Our target is a Sel1 repeat-containing protein from Actinobacillus.

Here is its sequence: MKLTLKKTLKATMLITTAMLGLSSTALASTFDDAVKLYEQGNYQEAARIVKDYAERGYATAQYDLGLMYEKGRGVAQDYRQAAKWYQKAAEQGYSEAQFNLGGMYARGQGVAQDYRQATKWWQKAAEQGYSKAQFNLGVMYDNGLGVKKNIKTAKKWVEKACNGGVQKACDNLRSFK

And here is the starting minibinder, 78 residues long: MEELIEELKRKNLTKRQRRRITRKMYRVASKSKDPLLQEFKAFILIVYTDDDDDEDEESSAEAAKNIIKQYEKLKKSQ

Modelled complex:
């Protein structure tokens, strides 16, 4: 598992620090420190920092905290907490969280299994161009899981996923013929 | 399919063995007209993408548990 926080968030924090007169050393104890701690195997300290940022509403930190709960890294494994934090990031439009939350609904992990909710979240990620969500949404339309079966719509989404580099989607297109 | 489910439940399977068994499950389900197996086929496809070289042992084991749980759930709902 790899923390996914973006350079844009780090750059924003540096600009704010400069405007408030804070030292760059104070910023070095920010989210970039959490990534380094995680890479060193210091999961508990990484989780403490990630949780602080997630509680402040940063979508990438909410997503990372969801991953940490899902894997039991730095916190005790807890699928319900993972789904909760993924949902917060997903509601902010973070496509990776939308994809993972959809997967949790499909599997019934941390939430009751619900294909309607799975396709709802995968639809949102797919509309943002998230190729794996496009493939899964296509599979759901092909089989009428969580949506009314629609082969034409299924093929359309699988084509997008194939064009986006999901090889399994390209292989699957041949079965529509 | 029952034999493949029992095979997947075995202890000490490697990632490669789980992938091989799961591919067989997908092929068997794909050829069946049974609605239960058609739903199961779709579940395998969305849960277990077998082209991910970054899949670790923990993720592979968790996917296998989800596949078994789903099959048993579908059987009980018949």
């Amino acid at each position: 598992m790899k923390l996914t926080l973006k350079k844009t968030l780090k750059a924003t924090m540096l600009i704010t620090t400069a405007m408030l007169g804070l030292s760059s050393t104070a910023l070095a104890s920010t989210f970039d420190d959490a990534v380094k701690l995680y890479e060193q195997g210091n999961y508990q300290e990484a989780a403490r920092i990630v949780k602080d940022y997630a509680e402040r509403g940063y979508a990438t930190a909410q997503y990372d905290l969801g991953l940490m709960y899902e894997k039991g890294r730095g916190v005790a494994q807890d699928y319900r907490q993972a789904a909760k934090w993924y949902q917060k990031a997903a509601e902010q439009g973070y496509s990776e969280a939308q994809f993972n939350l959809g997967g949790m609904y499909a599997r019934g992990q941390g939430v009751a299994q619900d294909y309607r909710q799975a396709t709802k979240w995968w639809q949102k990620a797919a509309e943002q161009g998230y190729s794996k969500a496009q493939f899964n949404l296509g599979v759901m339309y092909d089989n009428g899981l969580g949506v009314k079966k629609n082969i034409k719509t299924a093929k359309k989404w699988v084509e997008k996923a194939c064009n986006g580099g999901v090889q399994k989607a390209c292989d699957n297109l041949r079965s529509f013929k | 399919m029952e034999e493949l489910i029992e095979e997947l439940k075995r202890k000490n399977l490697t990632k490669r063995q789980r992938r091989r068994i799961t591919r067989k499950m997908y092929r068997v389900a794909s050829k069946s007209k049974d609605p239960l197996l058609q739903e199961f086929k779709a579940f395998i496809l969305i849960v277990y993408t077998d082209d991910d070289d970054d899949e670790d042992e923990e993720s592979s084991a968790e996917a296998a548990k989800n596949i078994i749980k789903q099959y048993e759930k579908l059987k009980k709902s018949q």

Every structure and every change in binding that follows is a computational prediction, not a measurement.

In the first trial, the binder takes the mutations E39F, A42Q, D56T and E62T, and the modelled interaction gets much weaker. In the starting design, E39 hydrogen-bonds to target Y115, A42 rests against target N143, and E62 hydrogen-bonds to target Y79 and Q109. The variant cannot be placed reliably, so lost bonds and crowding are only possible explanations. The starting design remains the parent, meaning the best design so far, on which we build.

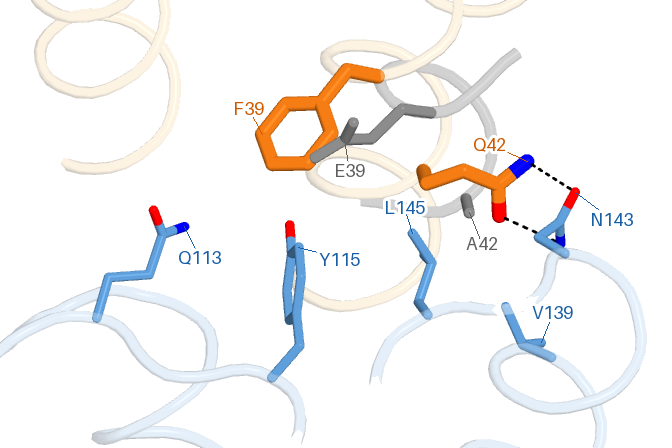
A42Q and E39F near target Y115, N143 and L145, with old side chains gray, new ones orange and target residues blue. Only one of the repeated predictions is pictured each time, with dashes for its possible hydrogen bonds; the description keeps to bonds found in a majority of the models.

Trial two brings E39S, D56S, S59A and K73H, which weaken the modelled interaction. Binder positions 39, 59 and 73 give up their hydrogen bonds to target Y115, K71 and Q113, respectively. Shorter side chains probably cannot make those links, and new packing by binder T49 apparently does not compensate.

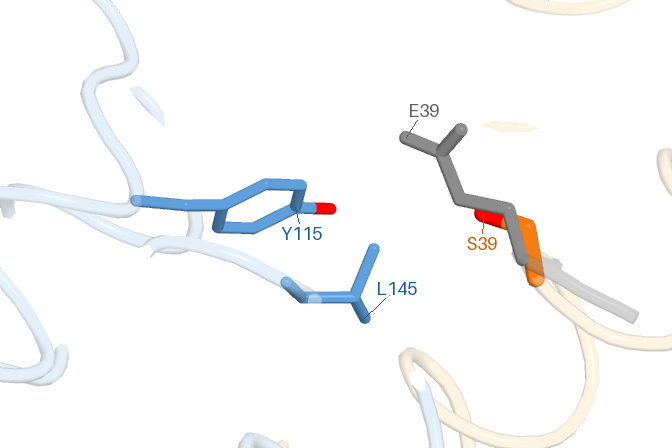
E39S beside target Y115 and L145.

With A42L, F43M, D51G and S59L in trial three, predicted binding is far weaker. The parent's F43 lies against target R107, and its S59 makes a hydrogen bond that a leucine side chain cannot. Leucine may also be too bulky at binder position 42, but there is no dependable pose to check.

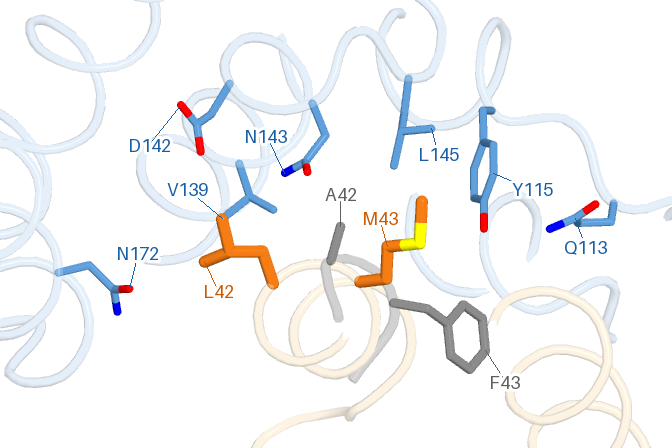
A42L and F43M with target Y115, V139, N143 and L145.

Trial four combines K41R, Y48E and D50F, and the modelled interaction gets stronger. Look at the loop after the binder's third helix. Where D50 only grazed target K168, F50 settles against target F99, N100, G103 and W122, plausibly because a nonpolar ring suits those aromatic neighbours. Y48 had no steady partner, whereas E48 forms a salt bridge with target K168. R41, like the lysine before it, hardly reaches the target. We cannot divide the credit, and all three mutations pass into the new parent.

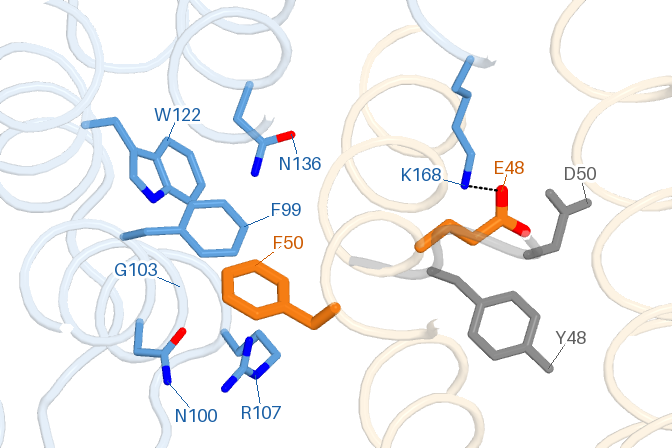
D50F and Y48E near target F99, W122 and K168, with the old binder overlaid on the new pose.

Next, R41L, L45K, F50Y and E62K make the modelled interaction weaker in trial five. Binder K45 keeps leucine's packing against target F135 and V139 and adds a hydrogen bond to target N172, but a charge may be costly on that greasy patch. Y50 hydrogen-bonds to target E70 while leaving target W122, and K62 loses the glutamate's bonds to target Y79 and Q109. So new hydrogen bonds do not guarantee a gain.

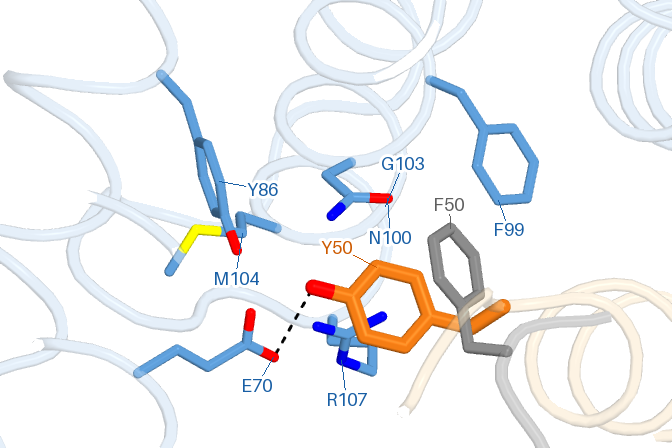
F50Y among target E70, F99, N100 and R107.

For trial six we have T49P, D56S, E62L and N66H, and the predicted interaction strengthens. In the binder's fourth helix, H66 retains the contact with target R107 and extends to Q109. The other mutations actually surrender polar contacts: position 49 with target N136, 56 with target R73, and 62 with target Y79 and Q109.

Elsewhere, binder E48 loses its salt bridge, but R41 gains one with target D142, L45 makes a backbone hydrogen bond to target K168, and F50 now reaches target K132. Proline restricts the backbone and may hold the loop in a more useful shape, though no variant isolates it. All four mutations are carried into the new parent.

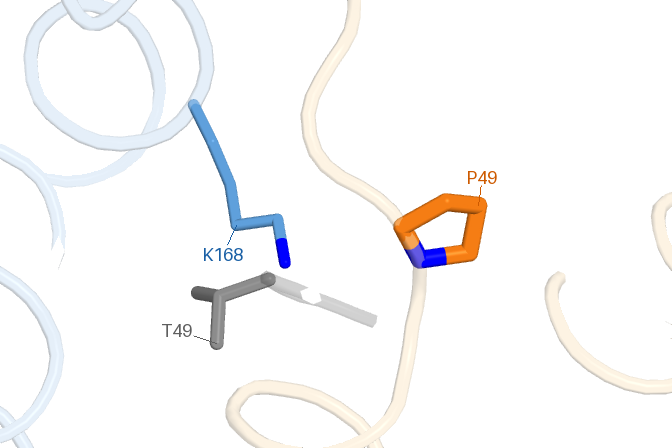
T49P near target K168, with the old binder overlaid on the new pose.

Trial seven tests P49D, E58P and L62K. The modelled interaction becomes much weaker. Binder L62 only brushed target Y79 and Q109, while K62 puts a positive charge close to target K71, which probably repels it. Removing proline from the loop and adding one to a helix may also disturb the backbone. Binder D52 and D53 lose their salt bridges to target K132, although D51 picks one up.

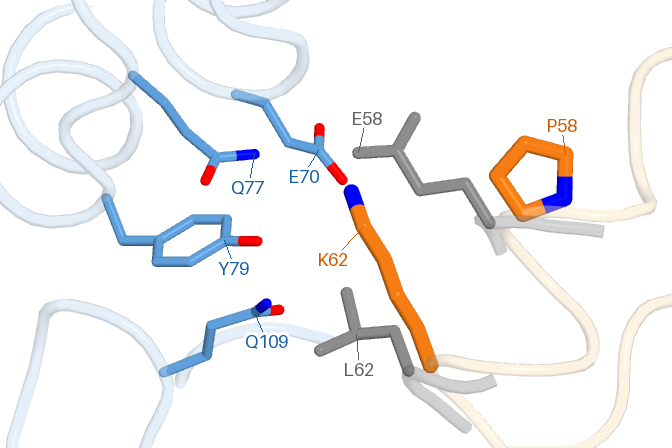
L62K and E58P with target E70, Q77, Y79 and Q109.

Q38L, D51H and L62T, in trial eight, give a weaker modelled interaction. Binder positions 38 and 62 are marginal contacts before and after, but H51 loses the aspartate's packing against target Q167. The salt bridges from binder R41 to target D142 and from binder D53 to target K132 also disappear, so the cost may be partly indirect.

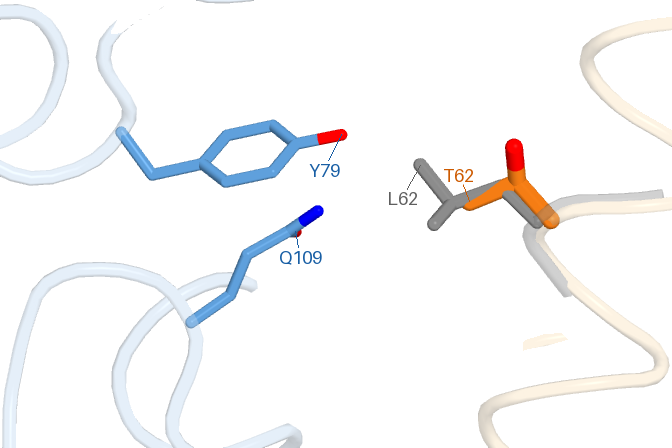
L62T beside target Y79 and Q109.

When trial nine introduces E48R, F50V, H66Y and Q70H, predicted binding weakens sharply. Binder positions 66 and 70 keep their partners, which points us toward the loop. The parent's F50 nestles among target F99, K132, F135, V166 and K168, and the smaller valine misses F99 and K168. R48 loses a backbone hydrogen bond to target K168 and brings a like charge into its neighbourhood.

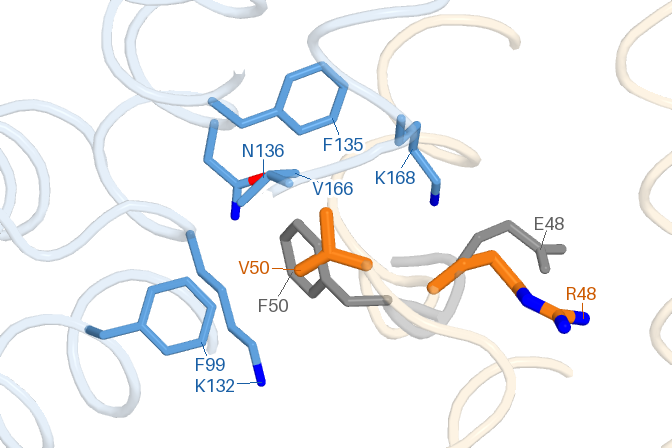
F50V and E48R near target F99, K132, F135 and K168.

In trial ten, the mutations are I46W, P49D, F50Y and H66Q, and the modelled interaction is far weaker. Binder I46 fits against target W122 and V139. Tryptophan spreads onto target A106, Y115, M140 and L145, but the pose shifts, and binder A42 and L45 come away from target N143 and V139. Y50 again turns to target E70, and Q66 keeps only faint contacts. D49 does gain a salt bridge with target K168, apparently too little to repay the disturbed fit.

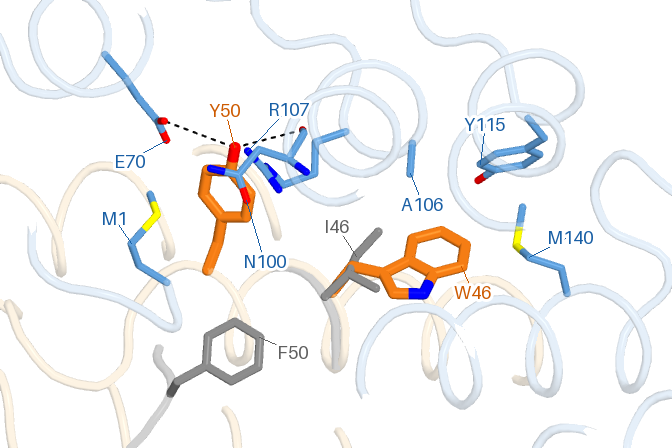
F50Y and I46W near target E70, R107, Y115 and M140, with the old binder overlaid on the new pose.

Trial eleven, with E39R, F43Y and F50M, greatly weakens the modelled interaction. Binder R39 lacks the hydrogen bond to target Y115, and Y43 only skims target R107, where phenylalanine packed. M50 keeps just target K132 and F135, suggesting that a flexible hydrophobic chain cannot stand in for a flat ring.

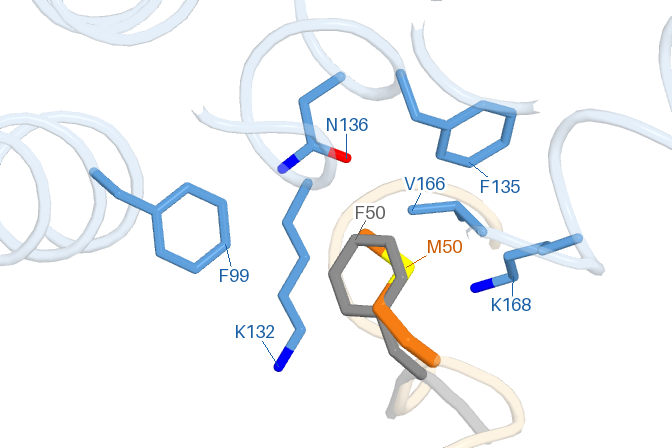
F50M with target F99, K132, F135 and V166.

What about P49F, F50N and H66A, in trial twelve? The predicted interaction is much weaker. Neither F49 nor N50 finds a steady partner, so a ring one position earlier does not recover the old packing. Binder A66 still touches target R107 but lets go of Q109.

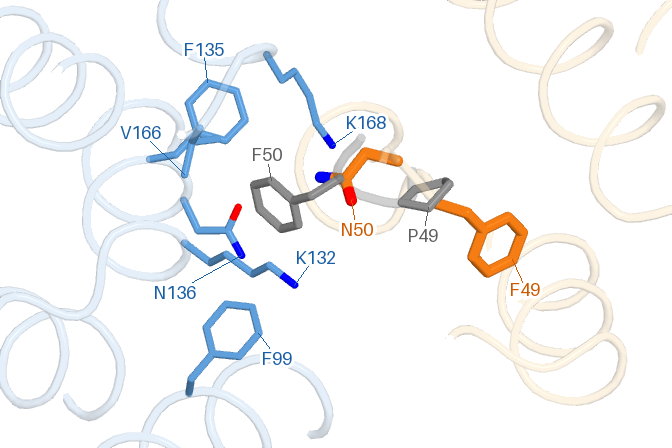
F50N and P49F near target F99, F135 and K168.

E39Y, F50A and D53S make up trial thirteen, and modelled binding falls steeply. Binder Y39 stays against target L145 without bonding to Y115, and A50 reaches only target K132. That lysine also loses its salt bridges with binder positions 52 and 53, so both packing and charge pairing probably suffer.

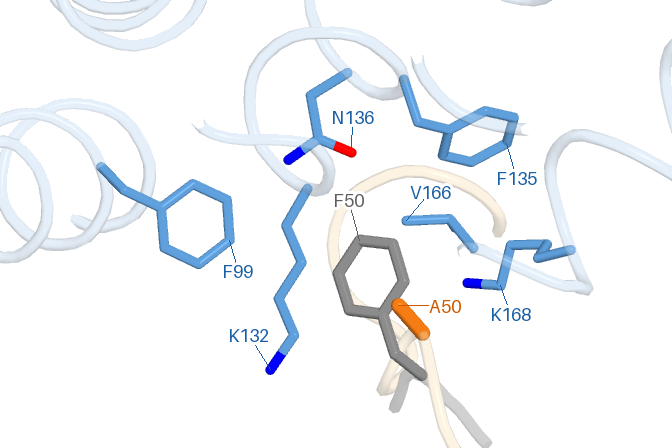
F50A with target F99, K132, F135 and V166.

Trial fourteen makes E39Q, A42L, I46V and F50H, leaving the modelled interaction far weaker. In the parent, these positions touch target Y115, N143, W122 and F99, respectively. Valine offers less bulk than isoleucine, and histidine is more polar than phenylalanine, but the pose is too uncertain for contacts to explain the result.

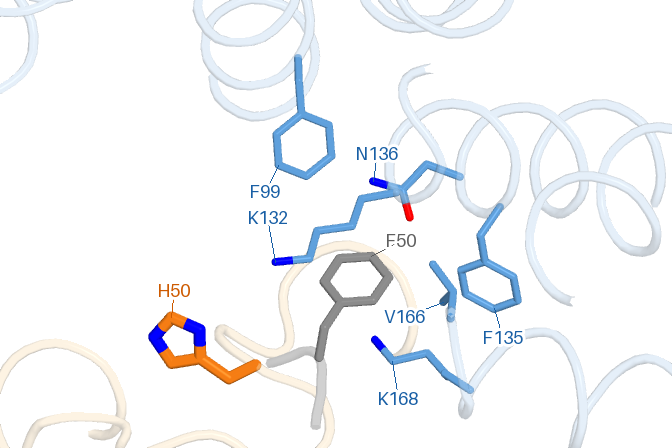
F50H near target F99, K132 and F135, with the variant overlaid on the parent's pose.

In trial fifteen, A42L, F50W, H66Y and Q70W weaken predicted binding by a wide margin. Each enlarges a binder side chain already touching the target, including Q70, which hydrogen-bonds to target Q113 and Y115. Crowding is a reasonable guess, though no trustworthy pose emerges to confirm it.

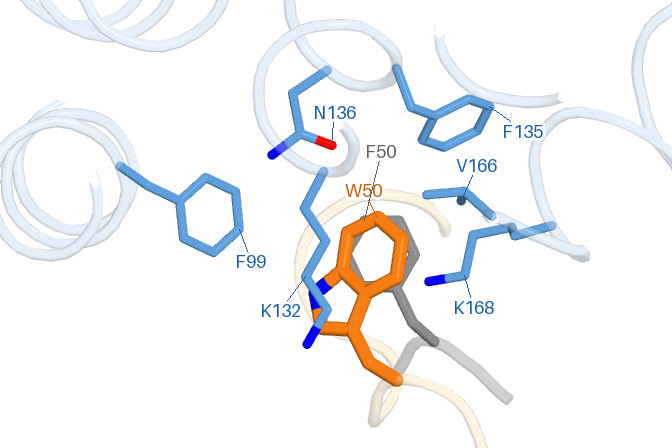
F50W with target F99, K132, F135 and K168.

The best design overall is therefore the one from trial six, carrying K41R, Y48E, T49P, D50F, D56S, E62L and N66H. Its interface is confidently predicted, and its modelled interaction is much stronger than the starting design's.

Here is its sequence: MEELIEELKRKNLTKRQRRRITRKMYRVASKSKDPLLQEFRAFILIVEPFDDDDESEESSALAAKHIIKQYEKLKKSQ

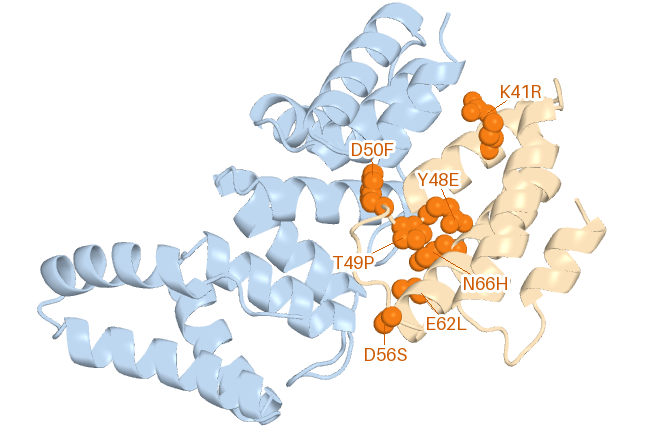
The final complex, with the target pale blue, the binder pale orange and side chains that differ from the start as orange spheres.

So what does this target want? Mutations always come in groups here, so single-position preferences are inferences. Along the binder's third helix, the predictions favor glutamate at 39 for target Y115, arginine at 41 for target D142, and a small alanine at 42. They keep binder F43 and V47 against target R107, and the medium-sized hydrophobic L45 and I46 on the patch formed by target V139 and W122.

In the binder's loop, they favor proline at 49, phenylalanine at 50 against target F99 and F135, and acidic neighbours near target K132 and K168. In its fourth helix, they favor S59 for target K71, H66 against target R107 and Q109, and the polar Q70 and K73 for target Q113.

They argue against extra bulk at binder positions 42 and 46, positive charge at 62, and trading away E39. The most repeated warning concerns F50: every variant that replaces it, whether with something smaller, larger or more polar, is predicted to bind more weakly.